The target was the bacterial ribosomal RNA large subunit methyltransferase H.

Target sequence: MLQIVILMVGKTRTGFIQAGMDLYTKRLVPYGKLSLLSVPEEKPRPGLTPEQIKEREGMRLLARLPKPARIIALEASGQEFNSQEFAQWLSQMEYEAHSPLIFVIGGHLGLSNALVAAANHRLALSRFTFTHELSRLILLEQLYRACTIRAGHPYHY

Starting nanobody, numbered sequentially along the chain: QWQLVESGGGLVQAGGSLRLSCTASGFTYSIVFMGWYRQTAGNEREWVAAIDRTGFTDYADSVKGRFTISRDNAKNTVYLQMNSLKPEDTAVYYCAAIGPNPRDPKRWEWYWGQGTPVTVSS

Computed backbone of the complex, before any changes:
């Protein structure tokens, strides 16, 4: 049974993104167990560099990761897939793992080096850059698409 | 080679205090954080507190205001001061750190201590 956690930095604030995430979360219910979790974002302050913000957000993510887990960092230098490849890869991860697959999405500054170094896999959604909130929706849609491919359900053409 | 050793667990009455210690062998400035986790029988390990290499701290909601994590770099030791203990704090407490794999330093792994039991009686 597919077990997925999506771990994010900050709440989703953009209404159409939240509505889309709710849609695909509901659509994913027949295919497995999905949890969406967030950690607080680090607010900018005088004396905090962008790197310090990333490090503090990274520490919050690392601390709250389920244990044990297979960690998948969403990062621009990660592996890219087409939809069929992603479906096959997800099946391989499910077969190999006896623990949840944890997809980790950073804040607007991205993931800390430590989190990326701790990840079992790195995933790139696209060579394009997306906002961190939009990445949440894209990931959910791509997970749903992968599940429909795996099950032979009509969605991917 | 990394090794984490916890101490300070024991039996205490509700409302009491304990101080846990975690001493690291091979501790370096490359460690991003050290933290405390706890586990009851039949359950997954639950995060309790963490401290990073700059001294920034964070806590699980269930322990905020009661527990304080701190570090002593001269002794390579991280502490968890547990005050106002409750029966639901009963668990085996584990020290954890993340750091480089000795065989592949580009990869970082979790390192765990052996655990120290804490029992809080009503």
């Amino acid at each position: 049974m597919l077990q997925i956690v999506i771990l994010m930095v900050g709440k989703t604030r953009t209404g159409f993104i939240q509505a889309g995430m709710d849609l695909y979360t509901k659509r994913l219910v027949p295919y497995g167990k999905l949890s969406l979790l967030s950690v607080p974002e680090e607010k900018p302050r005088p004396g905090l560099t962008p790197e310090q913000i990333k490090e503090r957000e990274g520490m919050r993510l690392l601390a709250r990761l389920p244990k044990p887990a297979r960690i998948i960092a969403l990062e621009a230098s990660g592996q890219e897939f087409n939809s069929q490849e992603f479906a096959q890869w997800l099946s391989q991860m499910e077969y190999e793992a006896h623990s949840p697959l944890i997809f980790v999405i950073g804040g607007h500054l991205g993931l800390s080096n430590a989190l990326v170094a701790a990840a079992n896999h790195r995933l790139a959604l696209s060579r394009f850059t997306f906002t961190h909130e939009l990445s949440r929706l894209i990931l959910l849609e791509q997970l749903y698409r992968a599940c429909t491919i795996r099950a032979g359900h009509p969605y991917h053409y | 080679q990394w090794q984490l050793v916890e101490s300070g667990g024991g039996l205490v009455q509700a409302g009491g205090s304990l101080r846990l210690s975690c001493t690291a062998s091979g501790f370096t400035y490359s460690i991003v954080f050290m933290g405390w986790y706890r586990q009851t029988a039949g359950n997954e390990r639950e995060w309790v507190a963490a401290i990073d290499r700059t001294g920034f701290t964070d806590y699980a909601d269930s322990v905020k205001g009661r527990f304080t994590i701190s570090r002593d770099n001269a002794k390579n030791t991280v502490y968890l001061q547990m005050n106002s203990l409750k029966p639901e704090d009963t668990a085996v407490y584990y020290c954890a750190a993340i750091g480089p794999n000795p065989r592949d330093p580009k990869r970082w792994e979790w390192y765990w201590g052996q655990g120290t039991p804490v029992t809080v009686s009503s």

All structures and binding outcomes here were predicted by computer rather than measured.

The first mutant combined Phe56→Ile in the nanobody's CDR2 with Arg107→Gly in CDR3. Phe56 had rested against the target's Arg56 and Met59, while Arg107 had grazed its Ala117 and Asn120. The pair amounted to a large downgrade in predicted binding, and the starting design remained the reference. The mutant could not be placed reliably on the target. Losing the aromatic ring may have mattered, as may the flexibility that glycine brings to a loop.

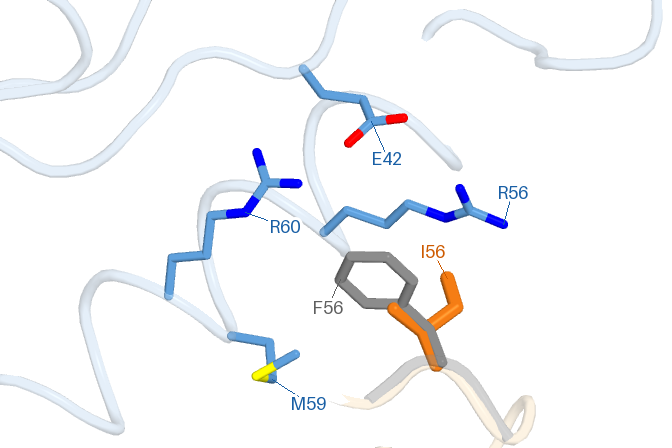
Phe56→Ile laid onto the reference pose, with the old side chain gray, the new one orange, and target residues Glu42, Arg56, Met59 and Arg60 blue. Dashes in these pictures mark polar contacts in a single prediction; the description keeps to bonds found in a majority of the models.

Ile98→Phe changed a CDR3 residue that lay against the target's Ala118. Predicted binding improved, and this mutant became the reference. Phe98 kept that contact and also reached the target's Leu62, suggesting that the larger side chain better filled the hydrophobic space between these helical residues.

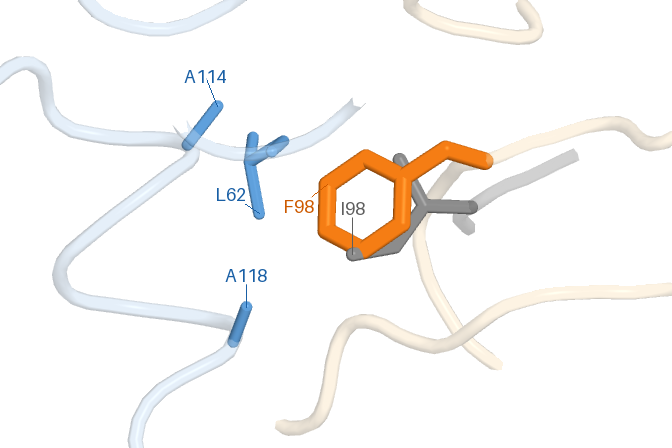
Ile98→Phe beside target residues Leu62, Ala114 and Ala118.

Asp52→Pro in CDR2 came with Trp108→Pro in CDR3. Asp52 had only brushed the target's Met59, whereas Trp108 had covered its Ala114 and Ala117. Taken together, the mutations were predicted to disfavor binding strongly, and neither was kept. Pro52 packed against Met59 and the binder's Asp58 gained a salt bridge to target Arg60, but Pro108 no longer reached Ala114. Lost packing and proline's constraints on the backbone were both plausible causes.

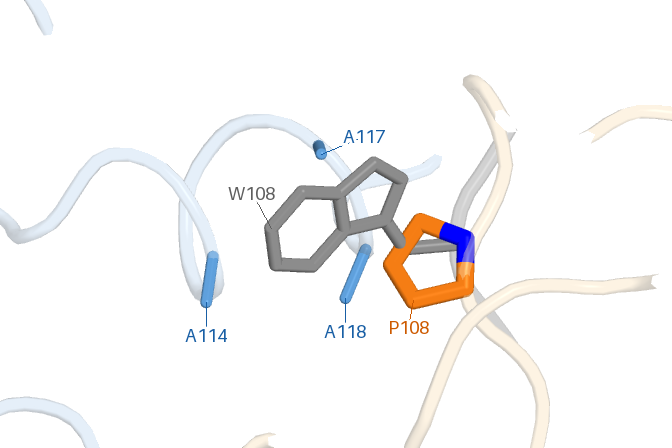
Trp108→Pro with the target's Ala114, Ala117 and Ala118.

Phe56→Tyr added a hydroxyl to the ring lying on the target's Arg56 and Met59, while Arg103→Ser replaced a CDR3 residue with no lasting target contact. The prediction was essentially no change in binding, so the reference stood. Tyr56 preserved the packing and hydrogen-bonded to target Arg60, and Ser103 stayed out of the interface. An extra hydrogen bond need not bring a gain, since its partners must give up bonds to water.

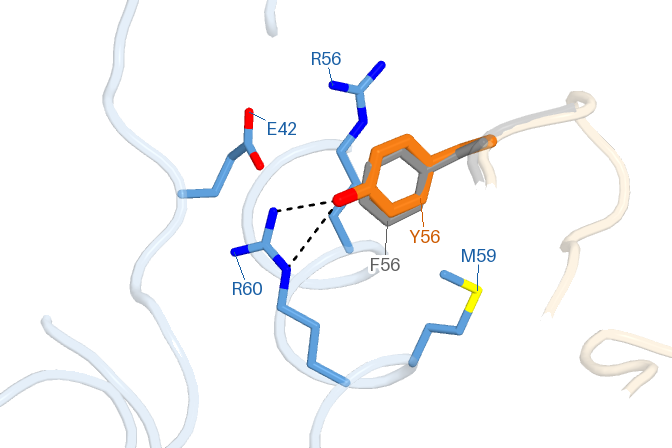
Phe56→Tyr near target residues Glu42, Arg56, Met59 and Arg60.

Asp52→Leu and Asp58→Met made two acidic CDR2 residues hydrophobic. Asp52 had lightly touched the target's Met59, and Asp58 had formed a salt bridge with its Arg64. This was a severe downgrade to modelled binding and was set aside. No dependable bound structure emerged. Removal of the salt bridge was a reasonable suspect, although neither mutation was tested alone.

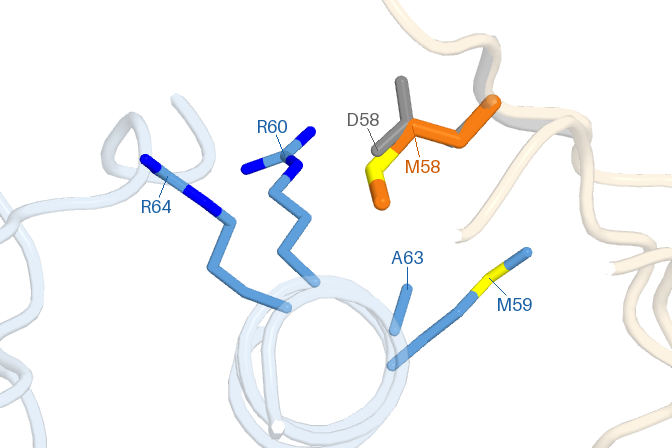
Asp58→Met with the target's Met59, Arg60, Ala63 and Arg64.

Phe98→Trp enlarged the ring that contacted the target's Leu62 and Ala118. Computed binding was reduced, and Phe98 stayed. Trp98 touched the same residues, so the contacts did not explain the loss; the bulkier indole may simply have fitted less comfortably.

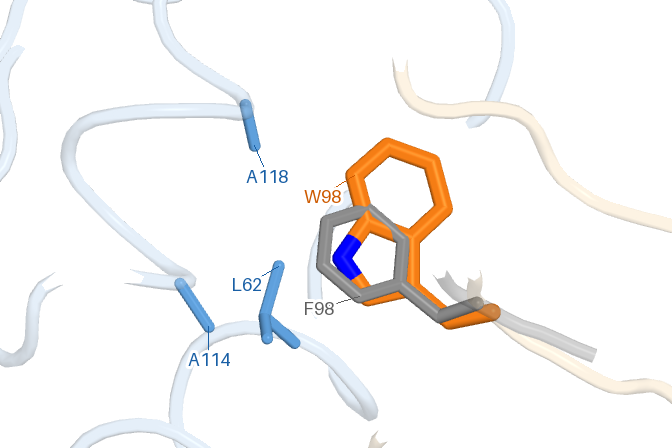
Phe98→Trp beside target residues Leu62, Ala114 and Ala118.

Phe56→Tyr was next paired with its CDR2 neighbor Thr57→Ser. Phe56 had leaned on the target's Arg56 and Met59, and Thr57 had just reached Met59. Together, the mutations appeared to favor binding in the prediction, and both entered the reference. Tyr56 again added a hydrogen bond to target Arg60, while Ser57 remained at the edge of Met59. The earlier neutral result with Tyr56 hinted at a role for serine, but its contacts offered no explanation.

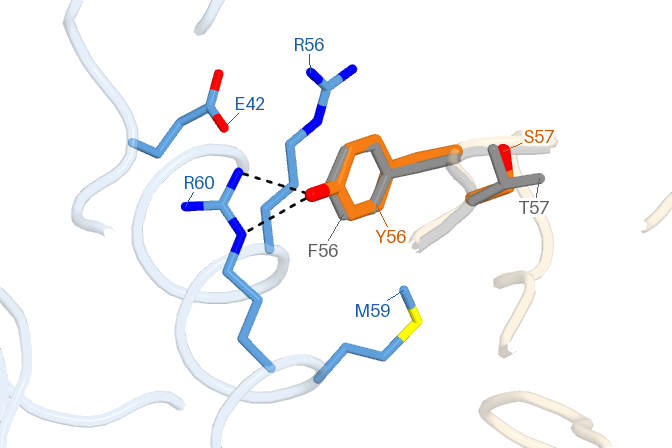
Phe56→Tyr and Thr57→Ser with target residues Glu42, Arg56, Met59 and Arg60.

Tyr59→Arg in CDR2 accompanied Phe98→Asn. Tyr59 had skimmed the target's Arg64, and Phe98 had spanned its Leu62 and Ala118. The result was a much worse predicted binder, which was dropped. Arg59 found no steady partner, and Asn98 scarcely reached Ala118. Elsewhere, target Ala63 lost contact with the binder's Trp110 and gained it with Phe33. A small polar amide probably suited the hydrophobic patch poorly, though a positive charge near Arg64 could also have hurt.

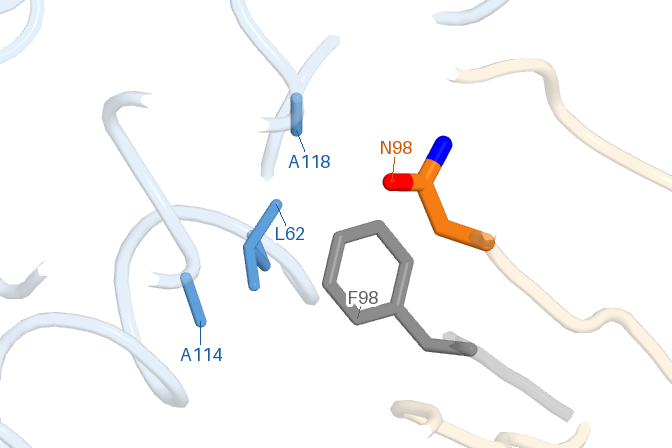
Phe98→Asn with the target's Leu62, Ala114 and Ala118.

Tyr56→Glu replaced the residue that packed against the target's Arg56 and Met59 and hydrogen-bonded to its Arg60. It represented a large downgrade to expected binding, and tyrosine was retained. The mutant's position on the target was uncertain. Although glutamate could complement the nearby arginines, its charge apparently did not make up for the ring's broad packing surface.

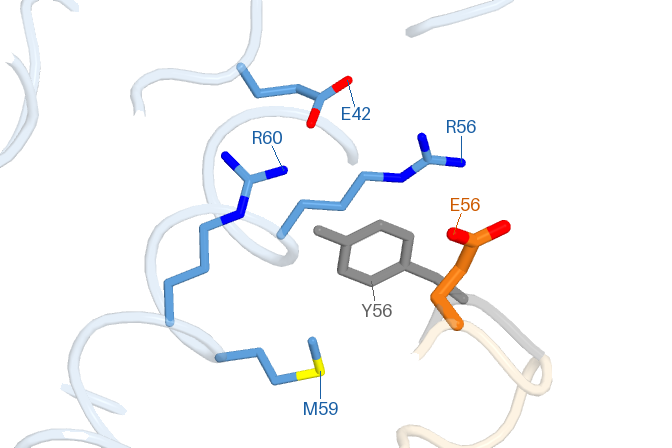
Tyr56→Glu near target residues Glu42, Arg56, Met59 and Arg60.

Tyr59→Ile altered a binder residue in glancing contact with the target's Arg64. Predicted binding afterwards was about the same, and the reference was unchanged. Ile59 made no persistent contact, consistent with a peripheral position that contributed little directly.

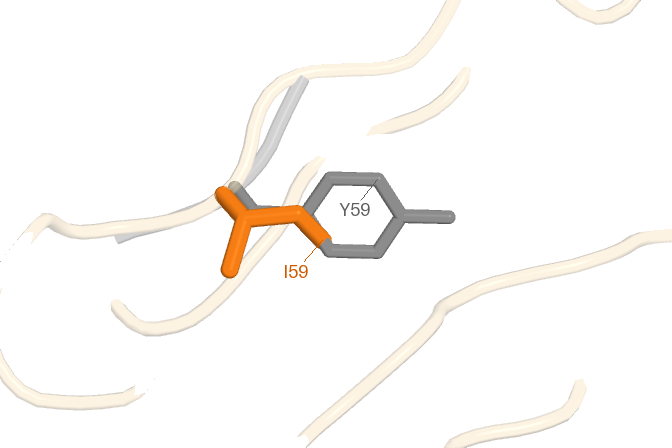
Tyr59→Ile, with no target residue close enough to be drawn.

Tyr56→Gln and Phe98→Val exchanged two rings for smaller side chains. Tyr56 had engaged the target's Arg56, Met59 and Arg60, and Phe98 its Leu62 and Ala118. Jointly, they were computed to disfavor binding heavily and were not adopted. No trustworthy complex was obtained. Reduced packing at either site, or both, was the likely cause.

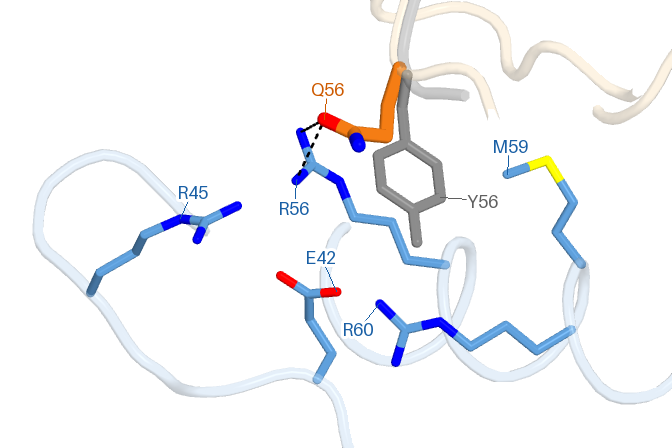
Tyr56→Gln with the target's Glu42, Arg45, Arg56, Met59 and Arg60.

Phe33→Lys in CDR1 was combined with Ala50→Trp in CDR2. Both original residues had sat against the target's Met59, and Phe33 also against its Leu62. The prediction was a far worse binder, so the reference held. The new contacts could not be assigned with confidence. Lysine may have brought a charge onto a nonpolar surface, and tryptophan may have crowded a space suited to alanine.

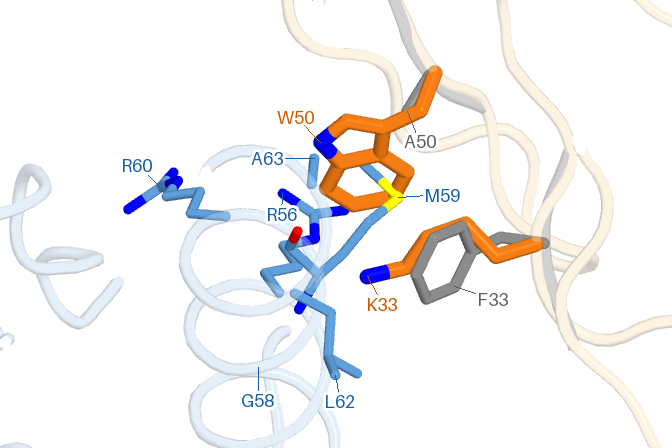
Phe33→Lys and Ala50→Trp laid onto the reference pose, near target residues including Met59, Leu62 and Ala63.

Tyr56→Glu was then tried with Trp108→Leu. Tyr56 had contacted the target's Arg56, Met59 and Arg60; Trp108 had covered its Ala114 and Ala117, with a backbone-to-backbone hydrogen bond to the latter. The pair counted as a downgrade in predicted binding and was discarded. Glu56 packed against target Arg56 and formed a salt bridge with it, but lay near the like-charged target Glu42. Leu108 kept the packing without the backbone bond, and the binder's Tyr37 lost its hydrogen bond to target Lys67. Repulsion and lost bonds probably outweighed the salt bridge, though it was unclear why the penalty was milder than for Tyr56→Glu alone.

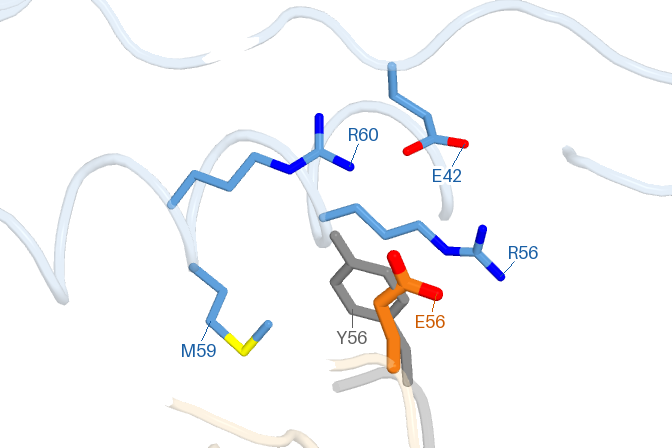
Tyr56→Glu beside the target's Glu42, Arg56, Met59 and Arg60.

Tyr56→Phe came with Trp110→Phe in CDR3. Tyr56 had met the target's Arg56, Met59 and Arg60, and Trp110 had lain across its Leu62, Ala63 and Lys67. Modelled binding improved, and both mutations were carried into the reference. Phe56 kept its packing but gave up the hydrogen bond to Arg60, while Phe110 retained Leu62 and Lys67. The smaller ring at 110 may have fitted better, but the contacts did not explain the gain, and neither mutation was isolated.

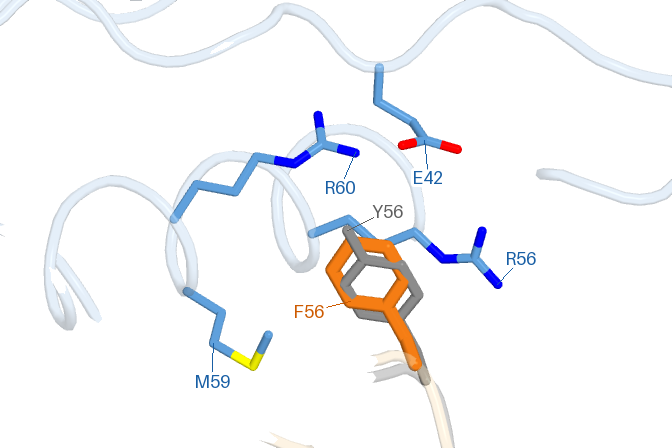
Tyr56→Phe with target residues Glu42, Arg56, Met59 and Arg60.

Phe56→Trp widened the ring resting on the target's Arg56 and Met59. Taken on its own, it appeared neutral for predicted binding, and Phe56 was kept. Trp56 extended the packing to target Arg60, suggesting that the site had room for a larger ring but gained little from it.

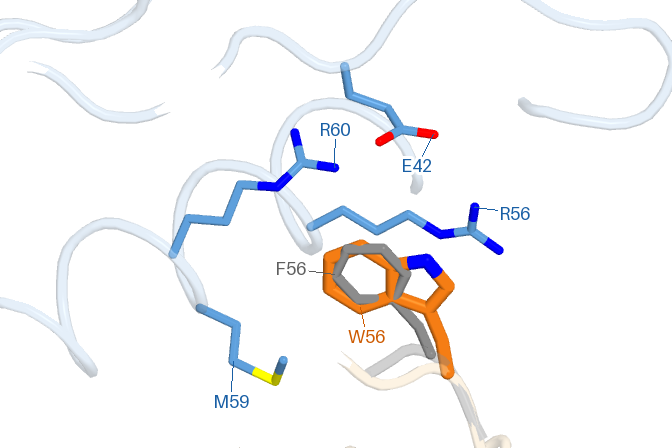
Phe56→Trp near the target's Glu42, Arg56, Met59 and Arg60.

The best design of the series differed from the start by Thr57→Ser, Ile98→Phe and Trp110→Phe. It was predicted to bind far better than the starting nanobody, through a confidently modelled interface.

Its sequence was: QWQLVESGGGLVQAGGSLRLSCTASGFTYSIVFMGWYRQTAGNEREWVAAIDRTGFSDYADSVKGRFTISRDNAKNTVYLQMNSLKPEDTAVYYCAAFGPNPRDPKRWEFYWGQGTPVTVSS

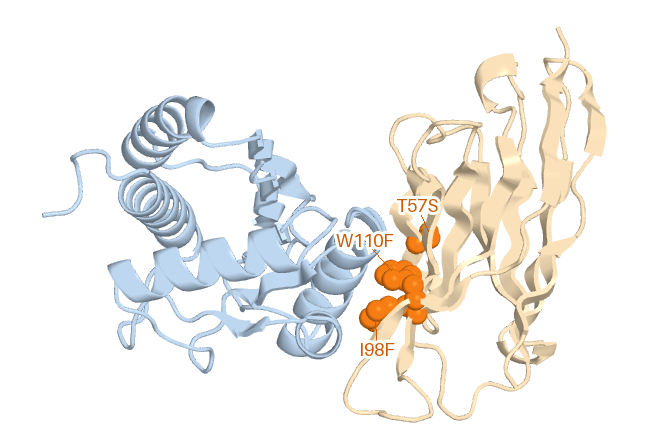
The whole final complex, with the target pale blue, the binder pale orange, and side chains that differ from the start as orange spheres.

Overall, the predictions favored aromatic packing on the target's helices, with ring size matched to the site. Binder position 98, facing target Leu62 and Ala118, did better with phenylalanine than with isoleucine or tryptophan. Binder position 56, over target Arg56 and Met59, accepted phenylalanine, tyrosine or tryptophan. The best design also placed Phe33 and the small Ala50 on target Met59, Trp108 on target Ala114 and Ala117, and Phe110 on target Leu62 and Lys67. Its framework residues Tyr37, Trp47 and Trp112 between them covered target Ala63, Arg64 and Lys67. Polar support came from hydrogen bonds by Tyr37 and Arg107, and from the acidic Asp58 paired with target Arg64.

The predictions disfavored every mutant that put a nonaromatic residue in place of a ring at binder position 33, 56, 98 or 108. They also argued against prolines at 52 and 108, hydrophobic replacements for Asp52 and Asp58, and bulk at 50, although these warnings came from paired mutations whose individual effects were not separated.